Engineer: The target is an Arm DNA-binding domain-containing protein from Prevotella: MEKEKMKVLLYLKKSDLDKSGKAPIMGRITIGRSIAQFSCKLSCNPDLWNPRESRMDGKSREAVEINGRLENLLLSIQSAYQSLIAKGCLFDATEVKEQFQGSVQARCM

The starting design is an 82-residue minibinder: SKREATRSILRKTEAVLRSAKNGGNVDYTHDAIHDILMEMSKNGLTEIVPELFDIVDKYVGNREVQIIVLEMMKDYLERELQ

Here is the predicted structure of the unmutated complex.
């Protein structure tokens, strides 16, 4: 039986600009019909966001820092997913979110 | 109740659809679609949600795709109320 593959998308909430014109970077985890959404707690100038690559364009100090933090976040999400797979229990997108955020440990049984 | 939530979500969908058809801001429409789809997911109205997220996120900034997605959401919600 093929298991549901996890999809992760990072995107901007462009309608929610801060005072400097930056939009918050959000994340969405999808497993089958289960969806969990979260804030990456980072913001990016919408003109510099690459939605296809899920990163900030350019080589500025800010772009390097933001992209590095996004990469680490994606690795944390993948690690949480693999940990839940290894436990062999049923889980959904919310449990992956809670696992990488450290909200509830040993949630999956 | 789920029926009351479905009616509320339908009204929001119709408002965003009207705005999009009247030349509303595509970034606002995009984010509104995301918010409504998340609300649908949280209320057990899940059947079409992942596919519509995929469509709207593939065609970012495309008003005609946004209108099509909103019309599909409206039709689905109307069926759920019957």
């Amino acid at each position: 039986m093929e298991k549901e593959k996890m999809k992760v998308l990072l995107y901007l909430k462009k309608s929610d600009l801060d005072k400097s014109g930056k939009a918050p970077i959000m994340g969405r985890i999808t497993i089958g019909r289960s969806i969990a959404q979260f804030s990456c707690k980072l913001s990016c100038n919408p003109d510099l966001w690459n939605p296809r690559e899920s990163r900030m364009d350019g080589k500025s100090r800010e772009a390097v820092e933001i992209n590095g933090r996004l990469e680490n976040l994606l690795l944390s999400i993948q690690s949480a997913y693999q940990s839940l797979i290894a436990k062999g229990c049923l889980f959904d997108a919310t449990e992956v979110k809670e696992q990488f955020q450290g909200s509830v440990q040993a949630r999956c049984m | 109740s789920k029926r009351e939530a479905t009616r509320s979500i339908l009204r929001k969908t119709e408002a965003v659809l009207r705005s999009a058809k009247n030349g509303g801001n595509v970034d606002y429409t995009h984010d509104a679609i995301h918010d409504i789809l998340m609300e649908m997911s949280k209320n057990g109205l899940t059947e079409i949600v992942p596919e519509l997220f995929d469509i709207v996120d593939k065609y970012v900034g495309n008003r005609e795709v946004q209108i099509i997605v909103l019309e599909m959401m409206k039709d689905y919600l109307e069926r759920e109320l019957q």

How does it sit?

Analyst: Every structure and binding outcome here comes from computation, not experiment. The binder's second helix lies against target Y11, I35, Q37 and the K13 to S15 loop. Its third helix meets target K7, L9, R28 and I35, and the loop between the helices reaches target R33. Each candidate is made from the best design so far, the template, and compared with it.

Engineer: Binder H34 touches target Y11, and M38 touches target I35 and Q37. Is H34Y+M38L predicted to bind more strongly?

Analyst: Yes, much more strongly, and it becomes the template. Y34 still meets target Y11, while L38 keeps only target Q37. A larger ring may suit the neighbouring tyrosine, but the two mutations' effects can't be separated.

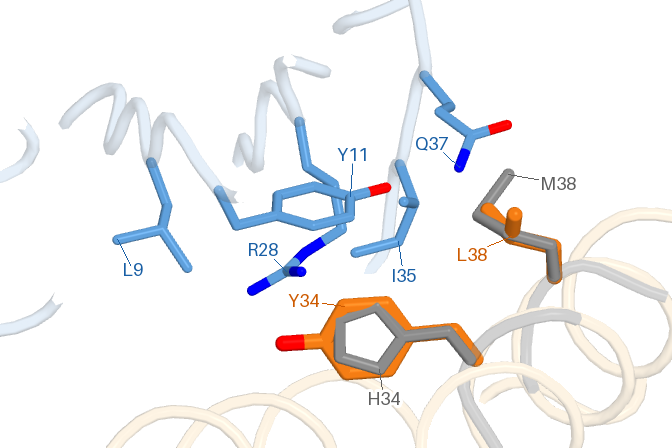
H34Y+M38L near target Y11, I35 and Q37, with old side chains gray, new ones orange and target residues blue. Dashes in these pictures mark polar contacts in a single prediction; the description keeps to bonds found in a majority of the models.

Engineer: Binder Y34 rests against target Y11, while D57 touches target L9 and forms a salt bridge with target R28. How does Y34A+D57M fare in the predictions?

Analyst: Far worse, with no reliable placement on the target. Removing both an aromatic surface and a charge pair could explain that.

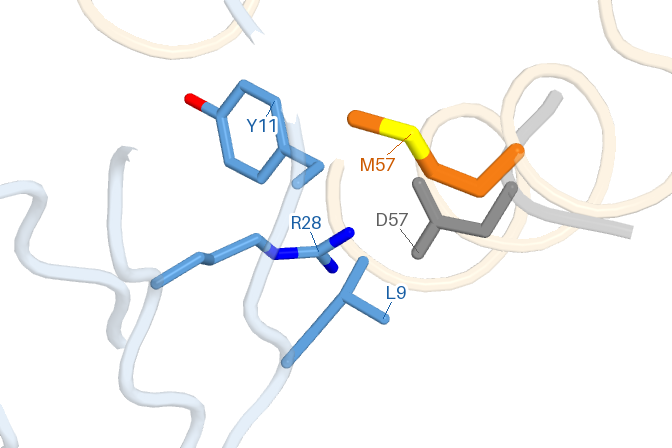
D57M with target L9, Y11 and R28.

Engineer: Binder D31 touches target K13 and hydrogen-bonds to target S15, L38 meets target Q37, and D57 pairs with target R28. Is binding expected to improve with D31E+L38S+D57V?

Analyst: No, it is far worse, and the binding mode is uncertain. Serine offers little packing surface and valine cannot pair with arginine, though any of the three could be responsible.

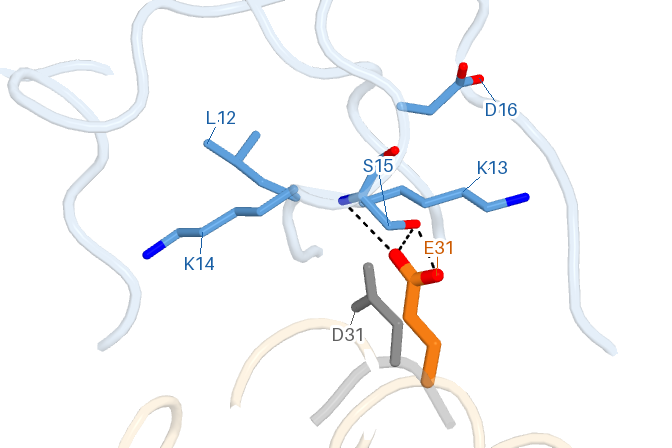
D31E beside the target's L12 to D16 stretch.

Engineer: Binder D27 touches target K14, and L38 touches target Q37. Is D27N+L38M predicted to bind more strongly?

Analyst: No, more weakly. N27 stays against target K14 and M38 regains target I35, but binder Y28 loses target S15. Removing a negative charge beside a lysine may cost some attraction.

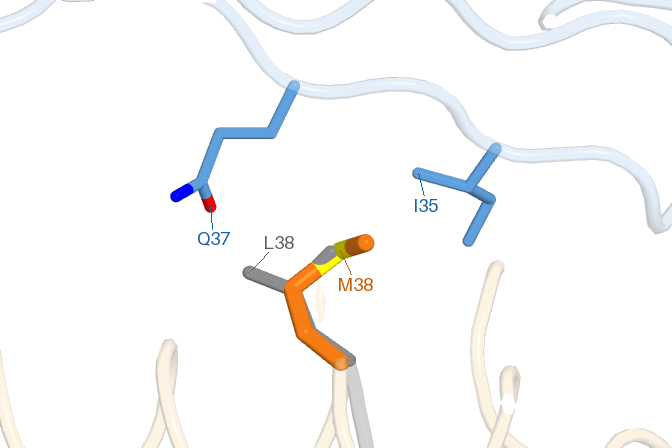
L38M with target I35 and Q37.

Engineer: Binder D35 forms a salt bridge with target K13, E47 touches target R33, and V49 touches target I35. What is the forecast for D35N+E47R+V49P?

Analyst: Far worse, without a dependable pose. Plausible causes include the removed charge pair, an arginine facing another arginine, and a proline reshaping the start of the third helix.

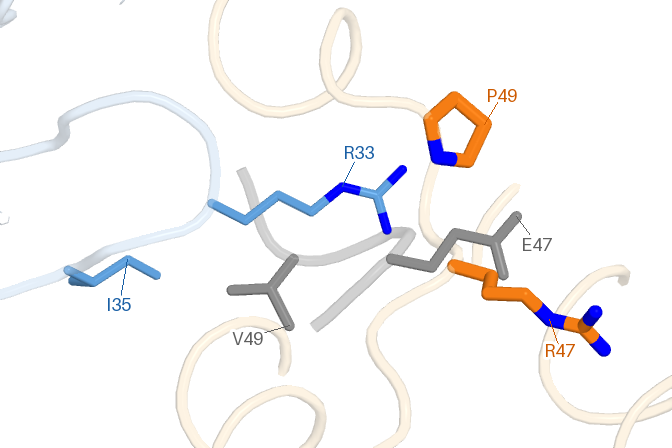
E47R+V49P near target R33 and I35.

Engineer: Binder L38 touches target Q37, and loop residue T46 touches target R33. Is binding expected to improve with L38M+T46S?

Analyst: Yes, and this becomes the template. M38 reaches target I35 as well as Q37, S46 only grazes target R33, and binder P50 loses its packing there. Methionine's reach may help, but L38M also appears in a weaker candidate, so the contacts don't settle the cause.

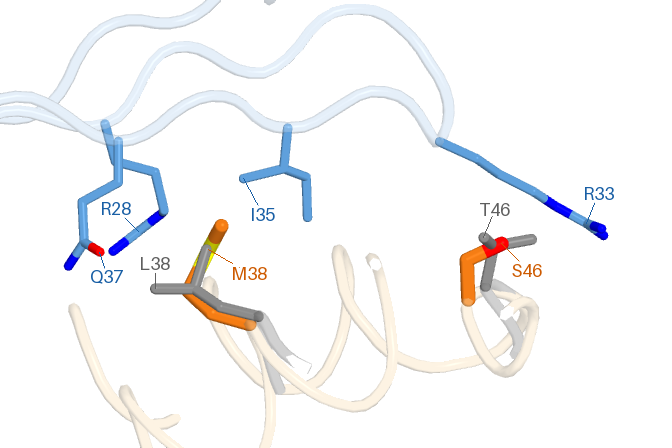
L38M+T46S with target R28, R33, I35 and Q37.

Engineer: Binder Y34 meets target Y11, and D57 meets target L9 and R28. Is Y34W+D57N predicted to bind more strongly?

Analyst: No, far more weakly, and its placement is unresolved. Asparagine keeps aspartate's shape but not its charge, which may matter beside arginine. Tryptophan's bulk could also contribute.

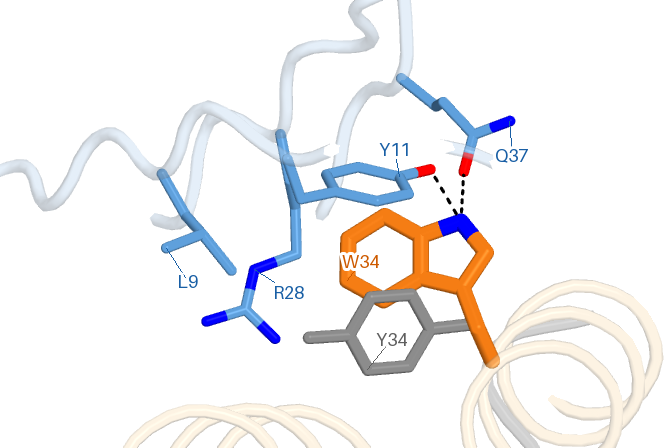
Y34W with target L9, Y11, R28 and Q37.

Engineer: Binder M38 spans target I35 and Q37, and D57 pairs with target R28. How does M38V+D57E compare in the model?

Analyst: It fares far worse, with no trustworthy pose. Valine is short and less suited to a helix, while glutamate keeps the charge but may misplace it.

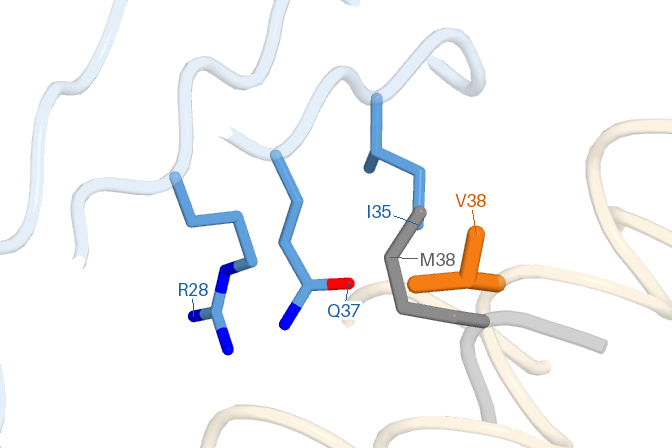
M38V near target R28, I35 and Q37.

Engineer: Binder D31 hydrogen-bonds to the target's K14 and S15, Y34 meets target Y11, and E47 meets target R33. Is binding expected to improve with D31E+Y34W+E47R?

Analyst: No, it is worse. All three keep their contacts, E31 adds packing against target K14, and binder P50 gains target T30. The contacts don't explain the decline, though charge repulsion is possible. These mutations can evidently fit, which shifts suspicion toward their partners in earlier candidates.

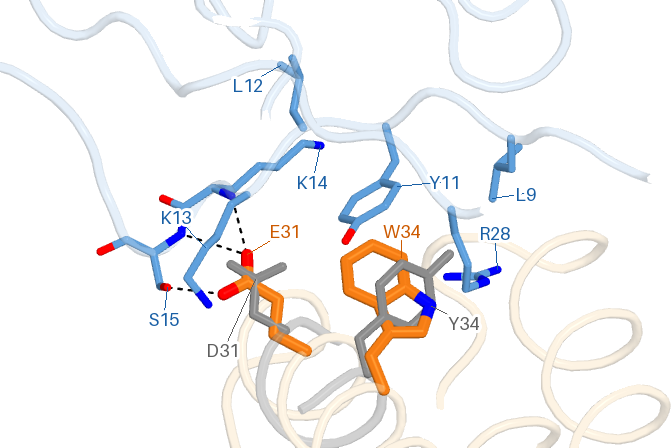
D31E+Y34W with target L9, Y11 to S15, and R28.

Engineer: Binder P50 skims target T30, G32, R33 and I35, and D54 forms a salt bridge with target K7. Is P50Y+D54E predicted to bind more strongly?

Analyst: No, far more weakly. Y50 presses against target T30, R33 and I35. Target R33 gains a backbone hydrogen bond from binder E47, in place of packing, and a salt bridge with binder E51. But E54 hardly reaches target K7, binder V49 loses target I35, and binder D57 loses target L9. The larger side chains may shift the third helix.

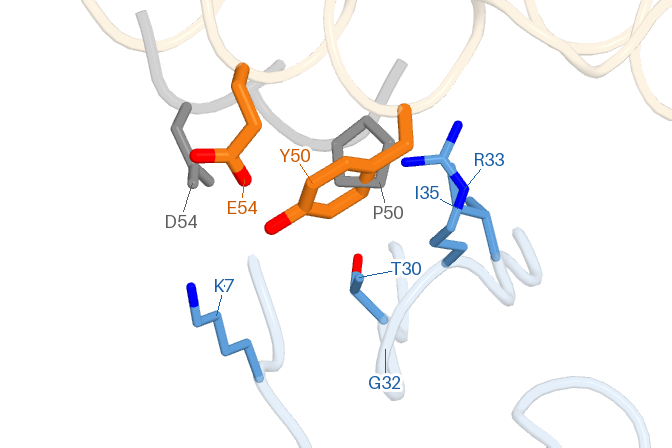
P50Y+D54E with target K7, T30, G32, R33 and I35.

Engineer: Binder M38 lies across target I35 and Q37, and D54 pairs with target K7. What is the forecast for M38K+D54M?

Analyst: Far worse, and no clear pose emerges. Adding a positive charge and removing a negative one probably both sit badly with this basic surface.

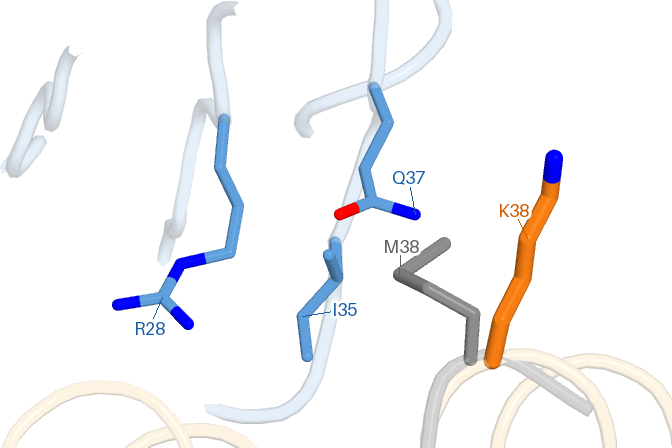
M38K with target R28, I35 and Q37.

Engineer: Binder M38 contacts target I35 and Q37, while S46 and P50 brush the area around target R33. Is binding expected to improve with M38I+S46R+P50M?

Analyst: No, it is far worse, with uncertain docking. Branched isoleucine may fit poorly, arginine may repel target R33, or methionine may crowd that loop.

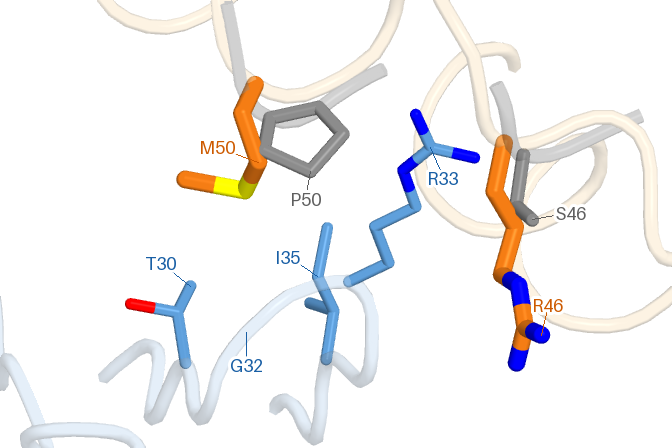
S46R+P50M near target T30, G32, R33 and I35.

Engineer: Binder Y34 touches target Y11, and D57 touches target L9 and pairs with target R28. Is Y34D+D57E predicted to bind more strongly?

Analyst: No, more weakly. E57 keeps target L9 but loses the salt bridge. D34 pairs with target R28 instead, giving up target Y11. The relocated bridge may preserve the pose without making up for the lost ring.

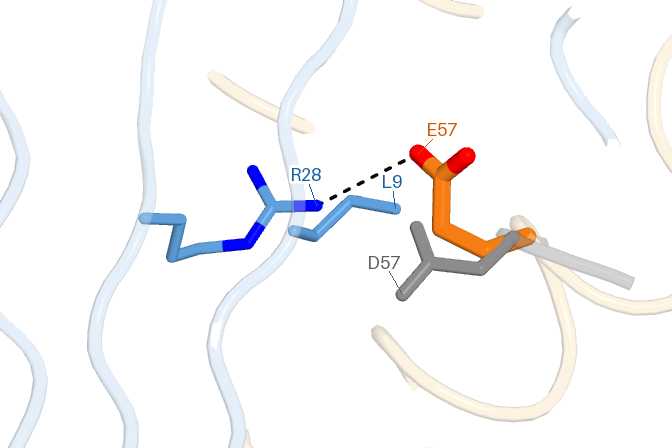
D57E with target L9 and R28.

Engineer: Binder Y28 starts out against target S15, and S41 grazes target R33 and I35. How does Y28I+S41A fare in the predictions?

Analyst: Far worse. I28 makes no lasting target contact, A41 only brushes target I35, and binder P50 gains target T30. Such modest contact changes don't explain so large a drop.

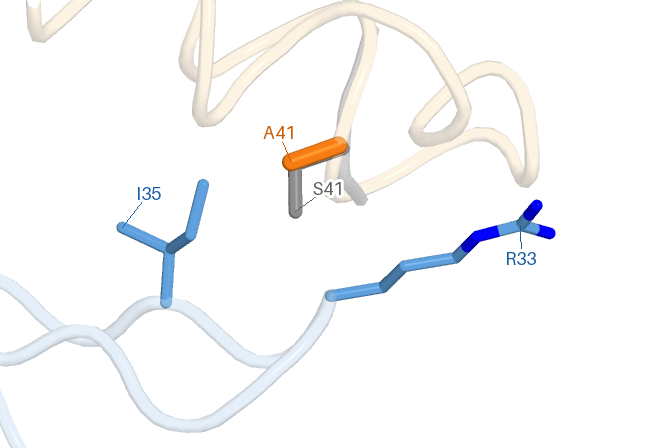
S41A with target R33 and I35.

Engineer: Binder M38 meets target I35 and Q37, and S41 lightly touches target R33 and I35. Is binding expected to improve with M38Q+S41K?

Analyst: No, it is far worse, with no credible pose. Glutamine is more polar than methionine beside the target's isoleucine, and lysine may bring unwelcome bulk and charge near target R33.

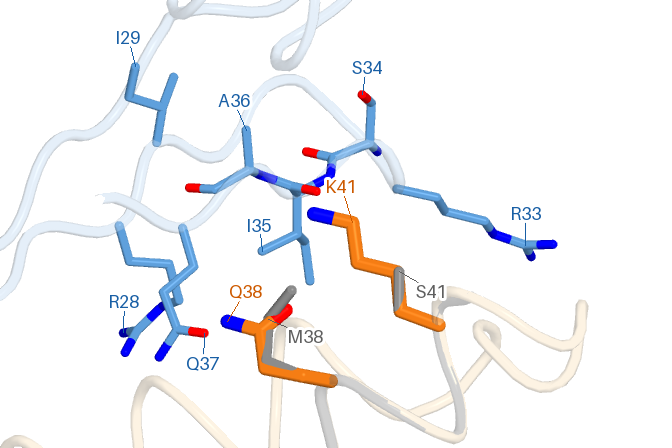
M38Q+S41K laid onto the earlier design's pose, with target R28, I29 and R33 to Q37.

Engineer: Take binder Y28 again, originally against target S15, and M38, against target I35 and Q37. Is Y28L+M38K predicted to bind more strongly?

Analyst: No, far more weakly, and it cannot be placed reliably. Both M38K candidates share that fate, suggesting lysine suits this patch poorly, though losing the tyrosine may also matter.

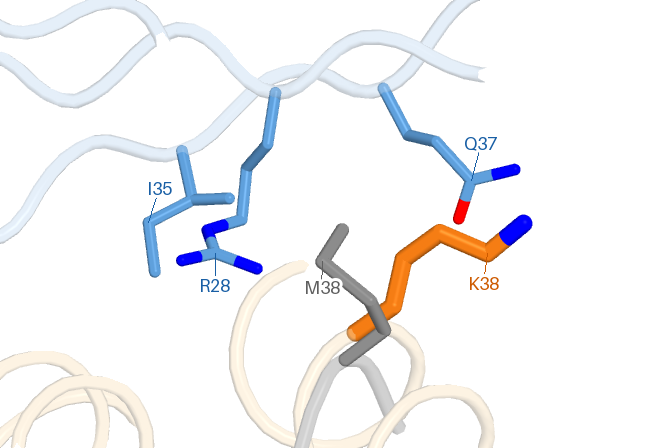
M38K beside target R28, I35 and Q37.

Engineer: Binder K42 has no persistent target contact, E47 touches target R33, and V60 grazes target P51. How does K42D+E47A+V60I compare in the model?

Analyst: It fares better and becomes the template. A47 makes a backbone hydrogen bond to target R33, which also gains packing from binder P50 and a salt bridge with binder E51. I60 rests against target P51, while D42 stays out of contact. Alanine may let the arginine settle, isoleucine adds reach, and aspartate may improve overall charge, but none is tested alone.

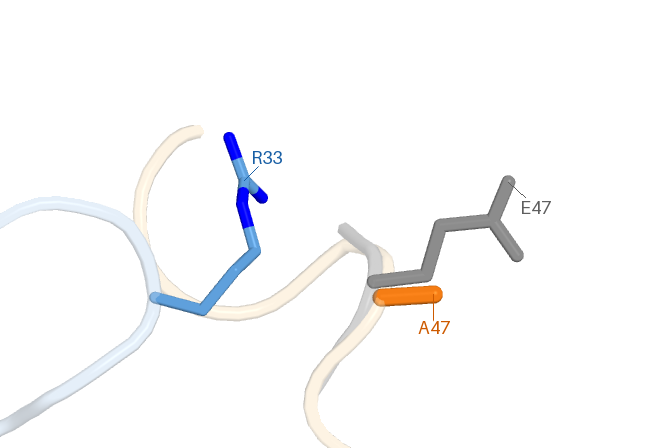
E47A with target R33.

Engineer: Binder D31 hydrogen-bonds to target K14 and S15, E51 pairs with target R33, and D57 pairs with target R28. Is binding expected to improve with D31G+E51V+D57Q?

Analyst: No, it is far worse, with no convincing pose. Stripping acids from all three sites probably removes much of the polar anchoring, and glycine may loosen the helix.

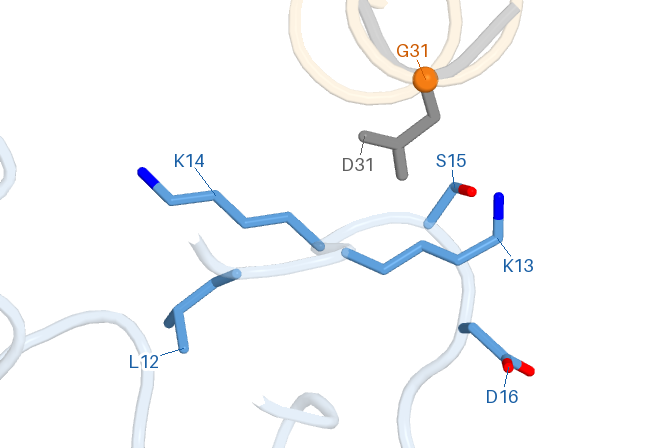
D31G laid onto the earlier design's pose, with target L12 to D16.

Engineer: Which design comes out best overall?

Analyst: The one carrying H34Y+K42D+T46S+E47A+V60I, with methionine restored at 38. It has a confidently modelled interface and is predicted to bind far better than the start: SKREATRSILRKTEAVLRSAKNGGNVDYTHDAIYDILMEMSDNGLSAIVPELFDIVDKYIGNREVQIIVLEMMKDYLERELQ

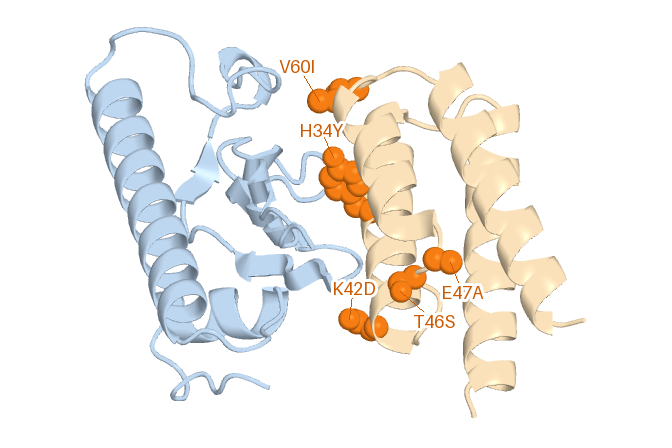
The final complex, with the target pale blue, the binder pale orange and side chains that differ from the start as orange spheres.

Engineer: What does this target want from a binder?

Analyst: The predictions favor well-placed acids around a hydrophobic centre. Binder D35, E51, D54 and D57 pair with target K13, R33, K7 and R28 respectively. Binder D31 hydrogen-bonds to the target's K14 and S15, with binder D27 beside that lysine. Every candidate replacing D54 or D57 does worse, even with glutamate, so length seems to matter alongside charge.

For packing, they favor tyrosine at binder 34 against target Y11, methionine or leucine at 38 against target Q37, and V49 and F53 against target I35. At the edges, the best design has small residues at 46 and 47, proline at 50, and isoleucine at 60 against target P51.

They disfavor added positive charge, lost acids, short, polar or beta-branched residues at 38, larger ones at 50, and aliphatic replacements for Y28. Since the mutations always come in groups, each preference for a single position remains an inference.